# Designing an antibody Fv against archaeal peptidyl-tRNA hydrolase

The target is peptidyl-tRNA hydrolase from Archaea: MNSADDEIKFVVVVRKDLGMGVGKIAGQVGHACSTVVWENPDRVANWFKYGNQKKAILKVQSESELIEIIKKAQAYGIITTIIRDAGKTQIEPNTMTCCGFGPDYSTKLDRLTGHLKLL

Starting Fv, with heavy (H:) and light (L:) chains each numbered sequentially: VH: DVQLVESGGGLVQPGGSRKLSCAASGFESGVNVSHWVRQAPEKGLEWVAYITDEQDKTYYADTVKGRFTISRDNPKNTLFLQMTSLRSEDTAMYYCAREGGGDDDPPFSMDVWGAGTTVTVSS VL: DIQLTQSPASLAVSLGQRVTISCRASESVSSNGIDPLQWYQQKPGQPPKLLIYAAKYRASGVPARFSGSGSGTDFSLNIHPVEEDDIAMYFCQQDLHAPFTFGGGTKLEIK

Folding the sequences together gives this model.
Amino acid sequence: MNSADDEIKFVVVVRKDLGMGVGKIAGQVGHACSTVVWENPDRVANWFKYGNQKKAILKVQSESELIEIIKKAQAYGIITTIIRDAGKTQIEPNTMTCCGFGPDYSTKLDRLTGHLKLL
Amino acid sequence: DVQLVESGGGLVQPGGSRKLSCAASGFESGVNVSHWVRQAPEKGLEWVAYITDEQDKTYYADTVKGRFTISRDNPKNTLFLQMTSLRSEDTAMYYCAREGGGDDDPPFSMDVWGAGTTVTVSS
Amino acid sequence: DIQLTQSPASLAVSLGQRVTISCRASESVSSNGIDPLQWYQQKPGQPPKLLIYAAKYRASGVPARFSGSGSGTDFSLNIHPVEEDDIAMYFCQQDLHAPFTFGGGTKLEIK
């Protein structure tokens, strides 16, 4: 719908503690976006049609912070898209680098992640 | 125990202004006092406004949009509702409410409410 | 906006009886297998108190005689057995998206 107060968006929360460079962050966020579309084509339709693919990129400082948000999201019925490093870089393969949340209504996502700062 | 205390209500003339406050006490950790809900005399509940903790994003019911402003002072654990251009239909008991979301708390429900403060808009 | 219609608007029952209060949503409130629909109790002169969240889970400290059920557009609050302490207004509320609307309320009285 066109309720301007409750737009649809997709939120990606990035682990800032990993010290990833901007290109790596962009790649991981891109991975979250492509994965959510690939795995959930029907659920993302309104995000494309009415939400203009709106995104917000936020940060956390630890894996445990990100896991807590993931648990809340799943309990509230919000799609989670966990992205792990493929291990091509010099550091720990299979490291969780970010997670996508939604797409979903902005007020719902803001209640989940509104305590986090923008990247 | 967790307590929320609203203040700032009272009698006001149509077109007037009033600022409500909601002070949170009895908490050992952060408080997510984020909602205002009102109840007109002998009527049901109406959600009024919501604000986020860090991003300061605000949301309003259509009935108050443009006239009411929600805000917060996080160091003081205080939530505010600035009301302007008041009308007789704004007469209500105004409650603030905490949003659940702790470890085992129900997520995103209003699990703690204040006792309310009454705003009466009358000439 | 999601409209919530409660029925009945009021009822009176004897102690020990079963009460069923209905809440119908104008559109589905389901999201990924979860129904963010709450029930609140409001005793005379008091603020609302959370009873049921996500359609079916009791909030902490709520007696087992309260239960919630339903999904999608049709939800129920069940009280059995009814006790004198249950005299109150009961409201459903959807939390899928803003505005976070409430039902019109149901008044429960004891005969």

Every structure here is predicted, and every binding outcome is inferred from those predictions rather than measured.

## 1. Glycine in place of H:Asp103

In the starting design, H:Asp103 of CDR-H3 lies near another negative charge, the target's Glu68 (target residues carry no prefix). Glycine here is predicted to leave binding about the same, so the starting design remains the current lead. The like-charge pairing disappears and the glycine backbone hydrogen-bonds to Glu68, which suggests that the repulsion costs little.

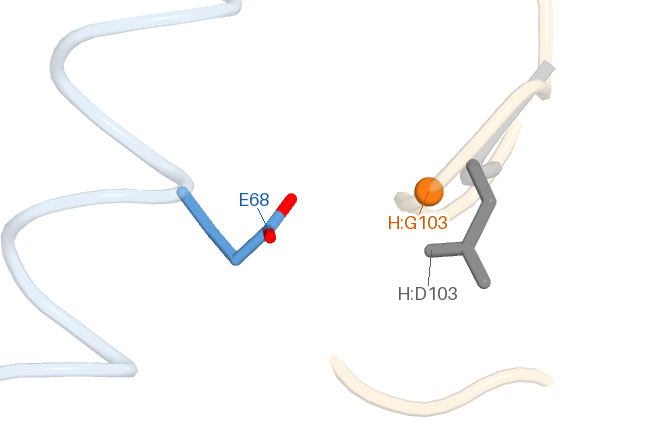
Glycine (orange) in place of H:Asp103 (gray), with the target's Glu68 in blue. Throughout, dashed lines are the polar contacts of just the one model drawn; the text goes by what most predictions agree on, which may be fewer bonds.

## 2. Tryptophan in place of H:Phe108

H:Phe108 of CDR-H3 nestles against Tyr76, Arg111 and Leu112, and its backbone hydrogen-bonds to Arg111. The tryptophan mutant is a poorer predicted binder than the current lead. It yields no reliable model of the complex, but the larger ring may not fit the available space.

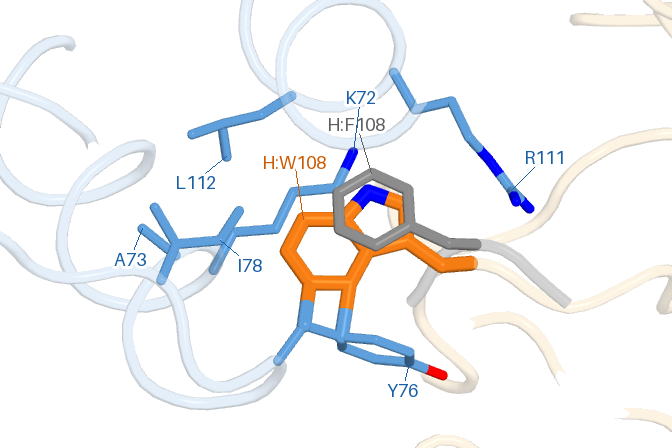
Tryptophan in place of H:Phe108, with target residues including Tyr76, Ile78, Arg111 and Leu112.

## 3. Glycine in place of H:Asp53

H:Asp53 of CDR-H2 rests against His115. Substituting glycine is predicted to improve binding, and this mutant becomes the current lead. Glycine only grazes Gly114 and His115, so added contact does not explain the gain. Losing the side chain may relieve crowding or let the loop settle more comfortably against the target's backbone.

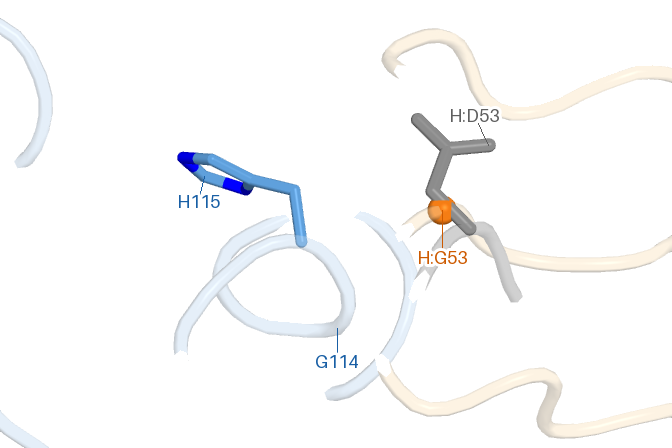
Glycine in place of H:Asp53, with the target's Gly114 and His115.

## 4. Proline in place of H:Phe108

In the current lead, H:Phe108 touches Ile78 as well as Tyr76, Arg111 and Leu112, and keeps its backbone hydrogen bond to Arg111. Proline is predicted to weaken binding greatly. The complex cannot be modelled with confidence. Proline probably fills less of the hydrophobic site, and its constrained backbone may distort CDR-H3.

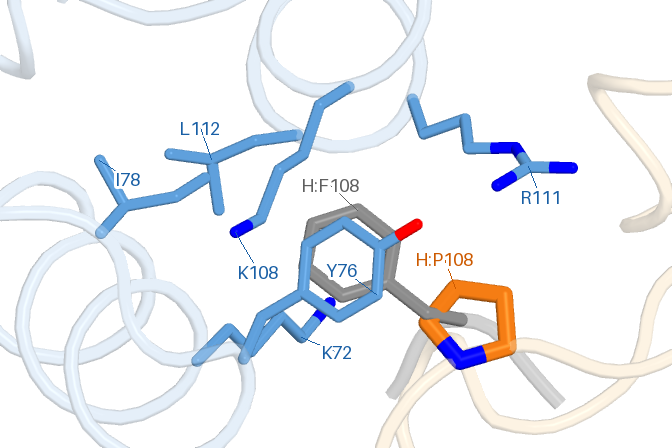
Proline in place of H:Phe108, with target residues including Tyr76, Ile78, Arg111 and Leu112.

## 5. Asparagine in place of H:Thr52

H:Thr52 of CDR-H2 sits against Asp110 and Gly114. With asparagine there, the Fv is a far poorer predicted binder. No dependable binding geometry emerges, so the cause is uncertain. A longer, more polar side chain may be hard to accommodate where the loop approaches the target closely.

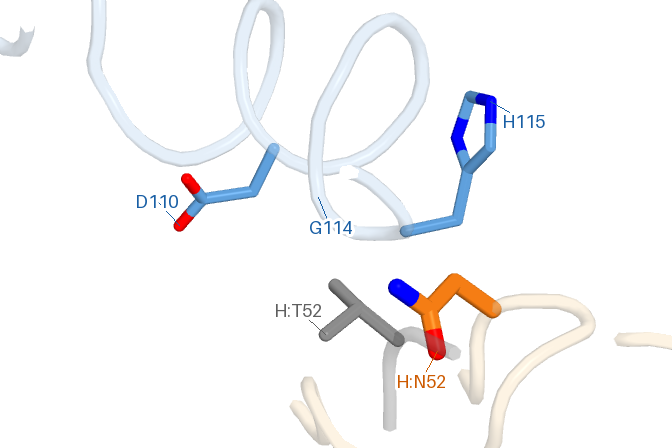
Asparagine in place of H:Thr52, with the target's Asp110, Gly114 and His115.

## 6. Arginine in place of L:Ser31

L:Ser31 of CDR-L1 hydrogen-bonds to the backbone of Gly77. The arginine mutant is a comparable predicted binder and is not kept. Arginine touches Gly77 and forms a salt bridge with Asp104, but also approaches the positive Lys108. Elsewhere, L:Asn32 gains a hydrogen bond to the Gly77 backbone, and L:Asp95 gains a backbone hydrogen bond and a salt bridge to Lys108. Repulsion and the loss of serine's bond may offset these gains.

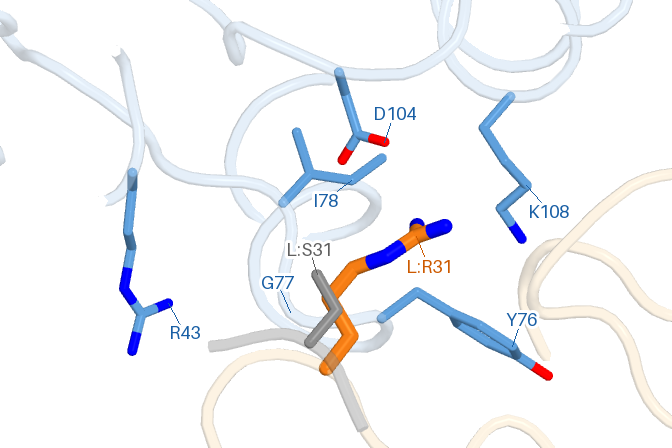
Arginine in place of L:Ser31, with target residues including Gly77, Asp104 and Lys108.

## 7. Asparagine in place of H:Lys57

H:Lys57 of CDR-H2 contacts Asp110 while lying near the like-charged Lys9. Asparagine is predicted neither to boost nor to diminish binding appreciably, and the current lead stands. The Asp110 contact survives and the repulsion from Lys9 goes, though any attraction between lysine and Asp110 presumably goes with it.

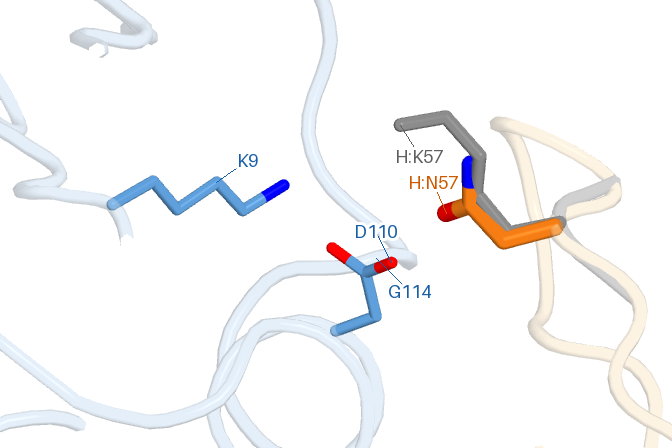
Asparagine in place of H:Lys57, with the target's Lys9, Asp110 and Gly114.

## 8. Valine in place of L:Ile34

L:Ile34 of CDR-L1 leans on Tyr76 and Gly77. Predicted binding is about the same with valine, so isoleucine stays. Valine keeps those contacts and also touches Ala75, suggesting that either branched hydrophobic side chain covers this patch adequately.

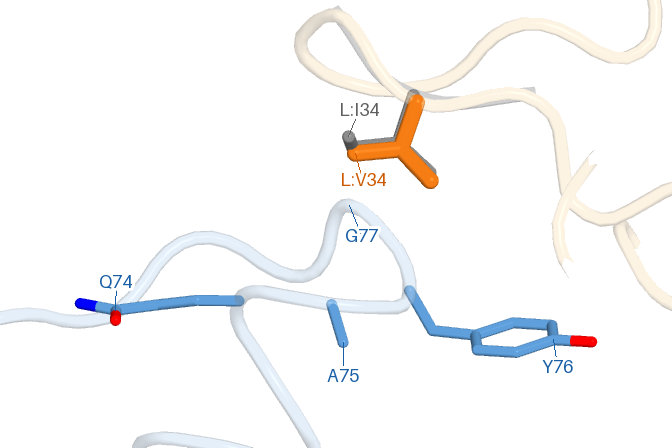
Valine in place of L:Ile34, with the target's Gln74, Ala75, Tyr76 and Gly77.

## 9. Methionine in place of H:Phe108

This substitution replaces the ring that lies among Tyr76, Ile78, Arg111 and Leu112. The mutant is about as good a predicted binder as the current lead, which is retained. Methionine keeps contact with Tyr76 and Arg111, including the backbone hydrogen bond, but loses Ile78 and Leu112. Meanwhile, H:Ser109 gains a hydrogen bond to Tyr76 and L:Ser31 settles against Gly77. A flexible hydrophobic chain, perhaps helped by these adjustments, seems able to stand in for the ring.

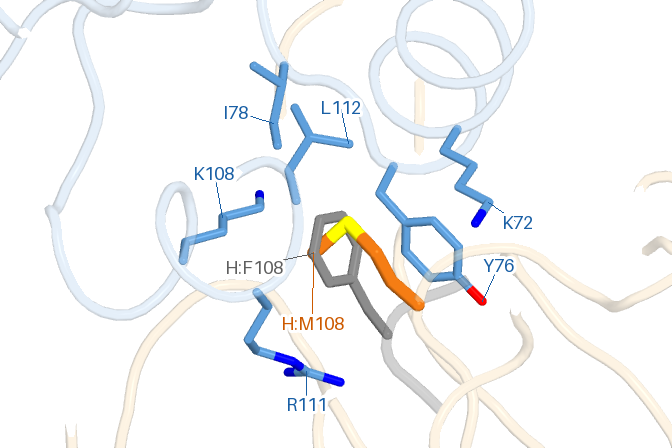
Methionine in place of H:Phe108, with target residues including Tyr76, Ile78, Arg111 and Leu112.

## 10. Histidine in place of L:Phe100

L:Phe100 of CDR-L3 lies against Arg111. Histidine is predicted to impair binding severely, and the Fv cannot be placed reliably on the target. A phenyl ring suits arginine through hydrophobic and cation–π contact, which the smaller, more polar imidazole probably supplies less well.

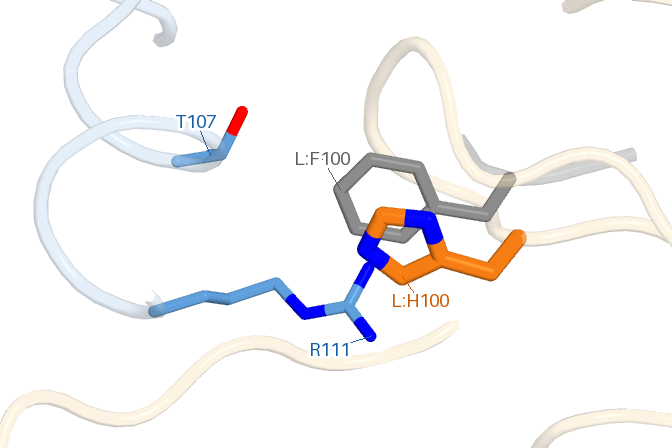
Histidine in place of L:Phe100, with the target's Thr107 and Arg111.

## 11. Glutamine in place of H:Phe108

Here an amide replaces the ring that contacts Tyr76, Ile78, Arg111 and Leu112. The substitution is predicted to diminish binding. Glutamine still touches Tyr76, makes backbone hydrogen bonds to Tyr76 and Arg111, and bonds to the backbone of Lys108. These polar contacts apparently fail to repay the lost hydrophobic burial. Since the similarly sized methionine is tolerated, polarity is the likelier problem.

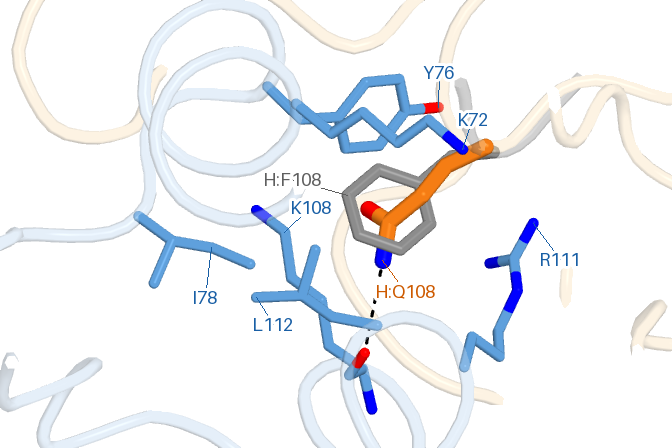
Glutamine in place of H:Phe108, with target residues including Tyr76, Lys108, Arg111 and Leu112.

## 12. Lysine in place of H:Tyr59

H:Tyr59 of CDR-H2 covers Thr107 and Asp110 and hydrogen-bonds to the latter. Lysine makes the Fv a poorer predicted binder. It merely brushes Asp5 and Thr107, forming no salt bridge with Asp110. L:Asn32 gains a hydrogen bond to Gly77, but those from H:Tyr50 to Thr107, H:Phe108 to Arg111 and L:Ser31 to Gly77 are lost. The tyrosine may therefore help seat the wider interface.

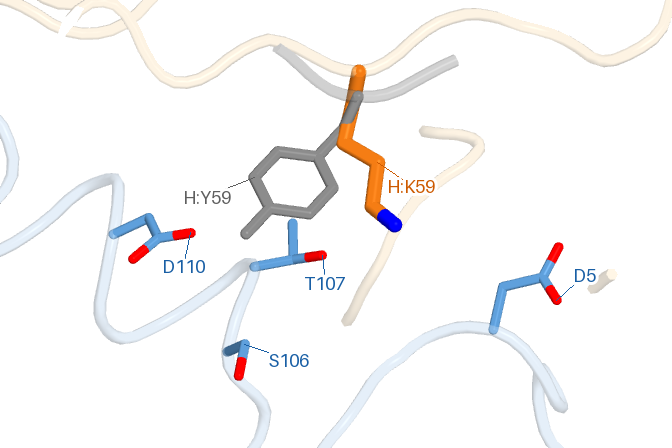
Lysine in place of H:Tyr59, with the target's Asp5, Ser106, Thr107 and Asp110.

## 13. Glutamine in place of L:Asp95

L:Asp95 of CDR-L3 forms a salt bridge with Arg111. Glutamine is predicted to weaken binding sharply. There is no trustworthy structure to inspect, but the likely cause is that a neutral amide cannot balance the arginine's charge within the interface.

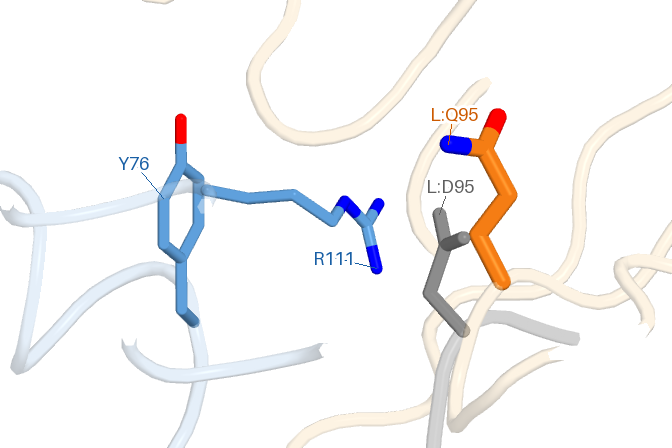
Glutamine in place of L:Asp95, with the target's Tyr76 and Arg111.

## 14. Serine in place of H:Gly53

H:Gly53, carried forward from mutant 3, makes only faint contact with Gly114 and His115. Serine is predicted to impair binding, so glycine stays. Like the original aspartate, serine presses against His115. Backbone hydrogen bonds appear from H:Gly101 to Lys72 and from L:Ala98 to Thr107. However, H:Val33 loses contact with Arg111, H:Tyr50 loses its bond to Thr107, and H:Gln55 loses its backbone pairing with Gly114. Even a small side chain here seems to shift the loop unfavorably.

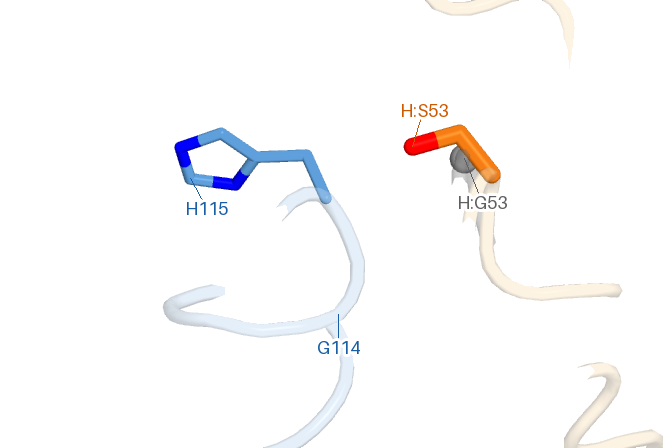
Serine in place of H:Gly53, with the target's Gly114 and His115.

## 15. Threonine in place of H:Val31

H:Val31 of CDR-H1 only just reaches His115. The threonine mutant is a similar predicted binder and is not carried forward. Its contact with His115 is equally marginal, so this position probably lies too far out for the added hydroxyl to matter.

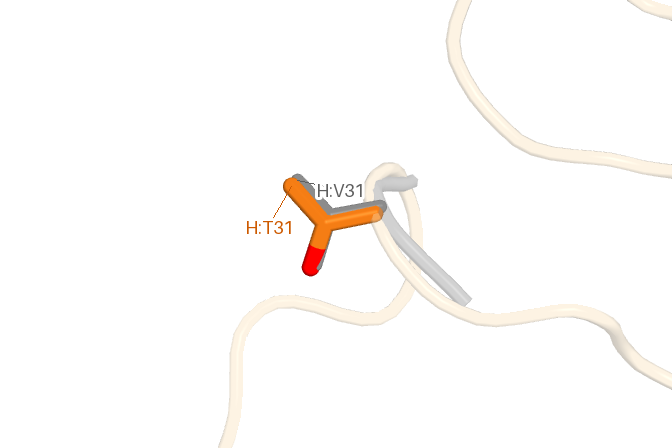
Threonine in place of H:Val31, with no target residue close enough to be drawn.

## 16. Glutamate in place of L:Leu96

L:Leu96 of CDR-L3 lightly touches Tyr105 and Lys108. Glutamate is predicted to boost binding greatly, and this mutant becomes the current lead. The new side chain lies along Lys108 and forms a salt bridge with it, despite the nearby Asp104. Next door, L:His97 gains hydrogen bonds to Asp6 and the Asp5 backbone, and L:Ala98 gains contact with Asp5. The charge pair probably anchors CDR-L3 and helps it engage the target's N-terminal segment.

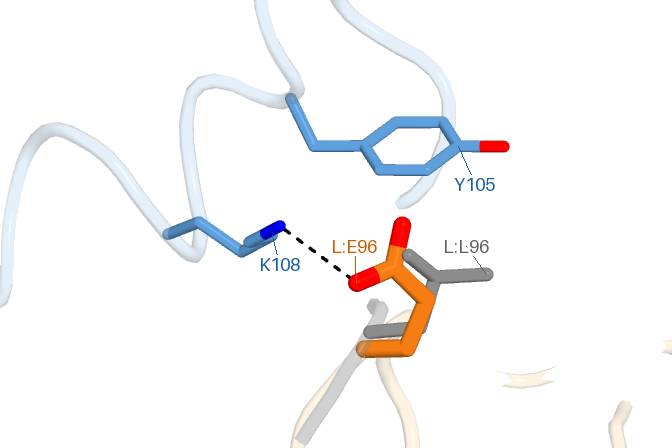
Glutamate in place of L:Leu96, with the target's Tyr105 and Lys108.

## The final design

Mutant 16 is the best overall and a far better predicted binder than the starting Fv. It carries glycine in place of H:Asp53 and glutamate in place of L:Leu96.

Final sequence: VH: DVQLVESGGGLVQPGGSRKLSCAASGFESGVNVSHWVRQAPEKGLEWVAYITGEQDKTYYADTVKGRFTISRDNPKNTLFLQMTSLRSEDTAMYYCAREGGGDDDPPFSMDVWGAGTTVTVSS VL: DIQLTQSPASLAVSLGQRVTISCRASESVSSNGIDPLQWYQQKPGQPPKLLIYAAKYRASGVPARFSGSGSGTDFSLNIHPVEEDDIAMYFCQQDEHAPFTFGGGTKLEIK

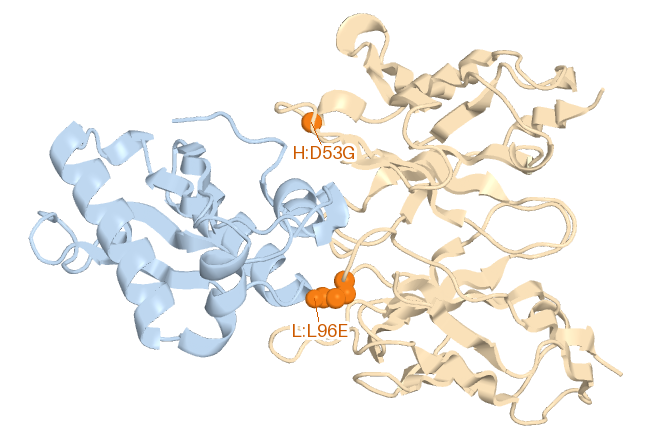
The final complex, with the target in pale blue, the Fv in pale orange and the side chains that differ from the start as orange spheres.

## What this target wants from a binder

The predictions favor surrounding the target's Arg111 with acidic and hydrophobic side chains. L:Asp95 and H:Glu99 pair with its charge, while L:Phe100, H:Phe108 and H:Tyr50 enclose it, although H:Glu99 and H:Tyr50 are untested by substitution. The H:Phe108 position, which also meets Tyr76, suits phenylalanine or methionine.

Along the target's stretch from Thr107 to His115, the predictions favor a close-fitting CDR-H2, with compact H:Thr52, no side chain at H:Gly53, and the ring and hydroxyl of H:Tyr59. In CDR-L3, they favor the negative charge of L:Glu96 facing Lys108.

They disfavor tryptophan, proline or glutamine at H:Phe108, histidine at L:Phe100, glutamine at L:Asp95, asparagine at H:Thr52, lysine at H:Tyr59, and aspartate or serine at H:Gly53. The substitutions tried at H:Val31, H:Lys57, H:Asp103, L:Ser31 and L:Ile34 make little difference, so removing a like-charge pairing or adding a salt bridge does not by itself ensure stronger predicted binding.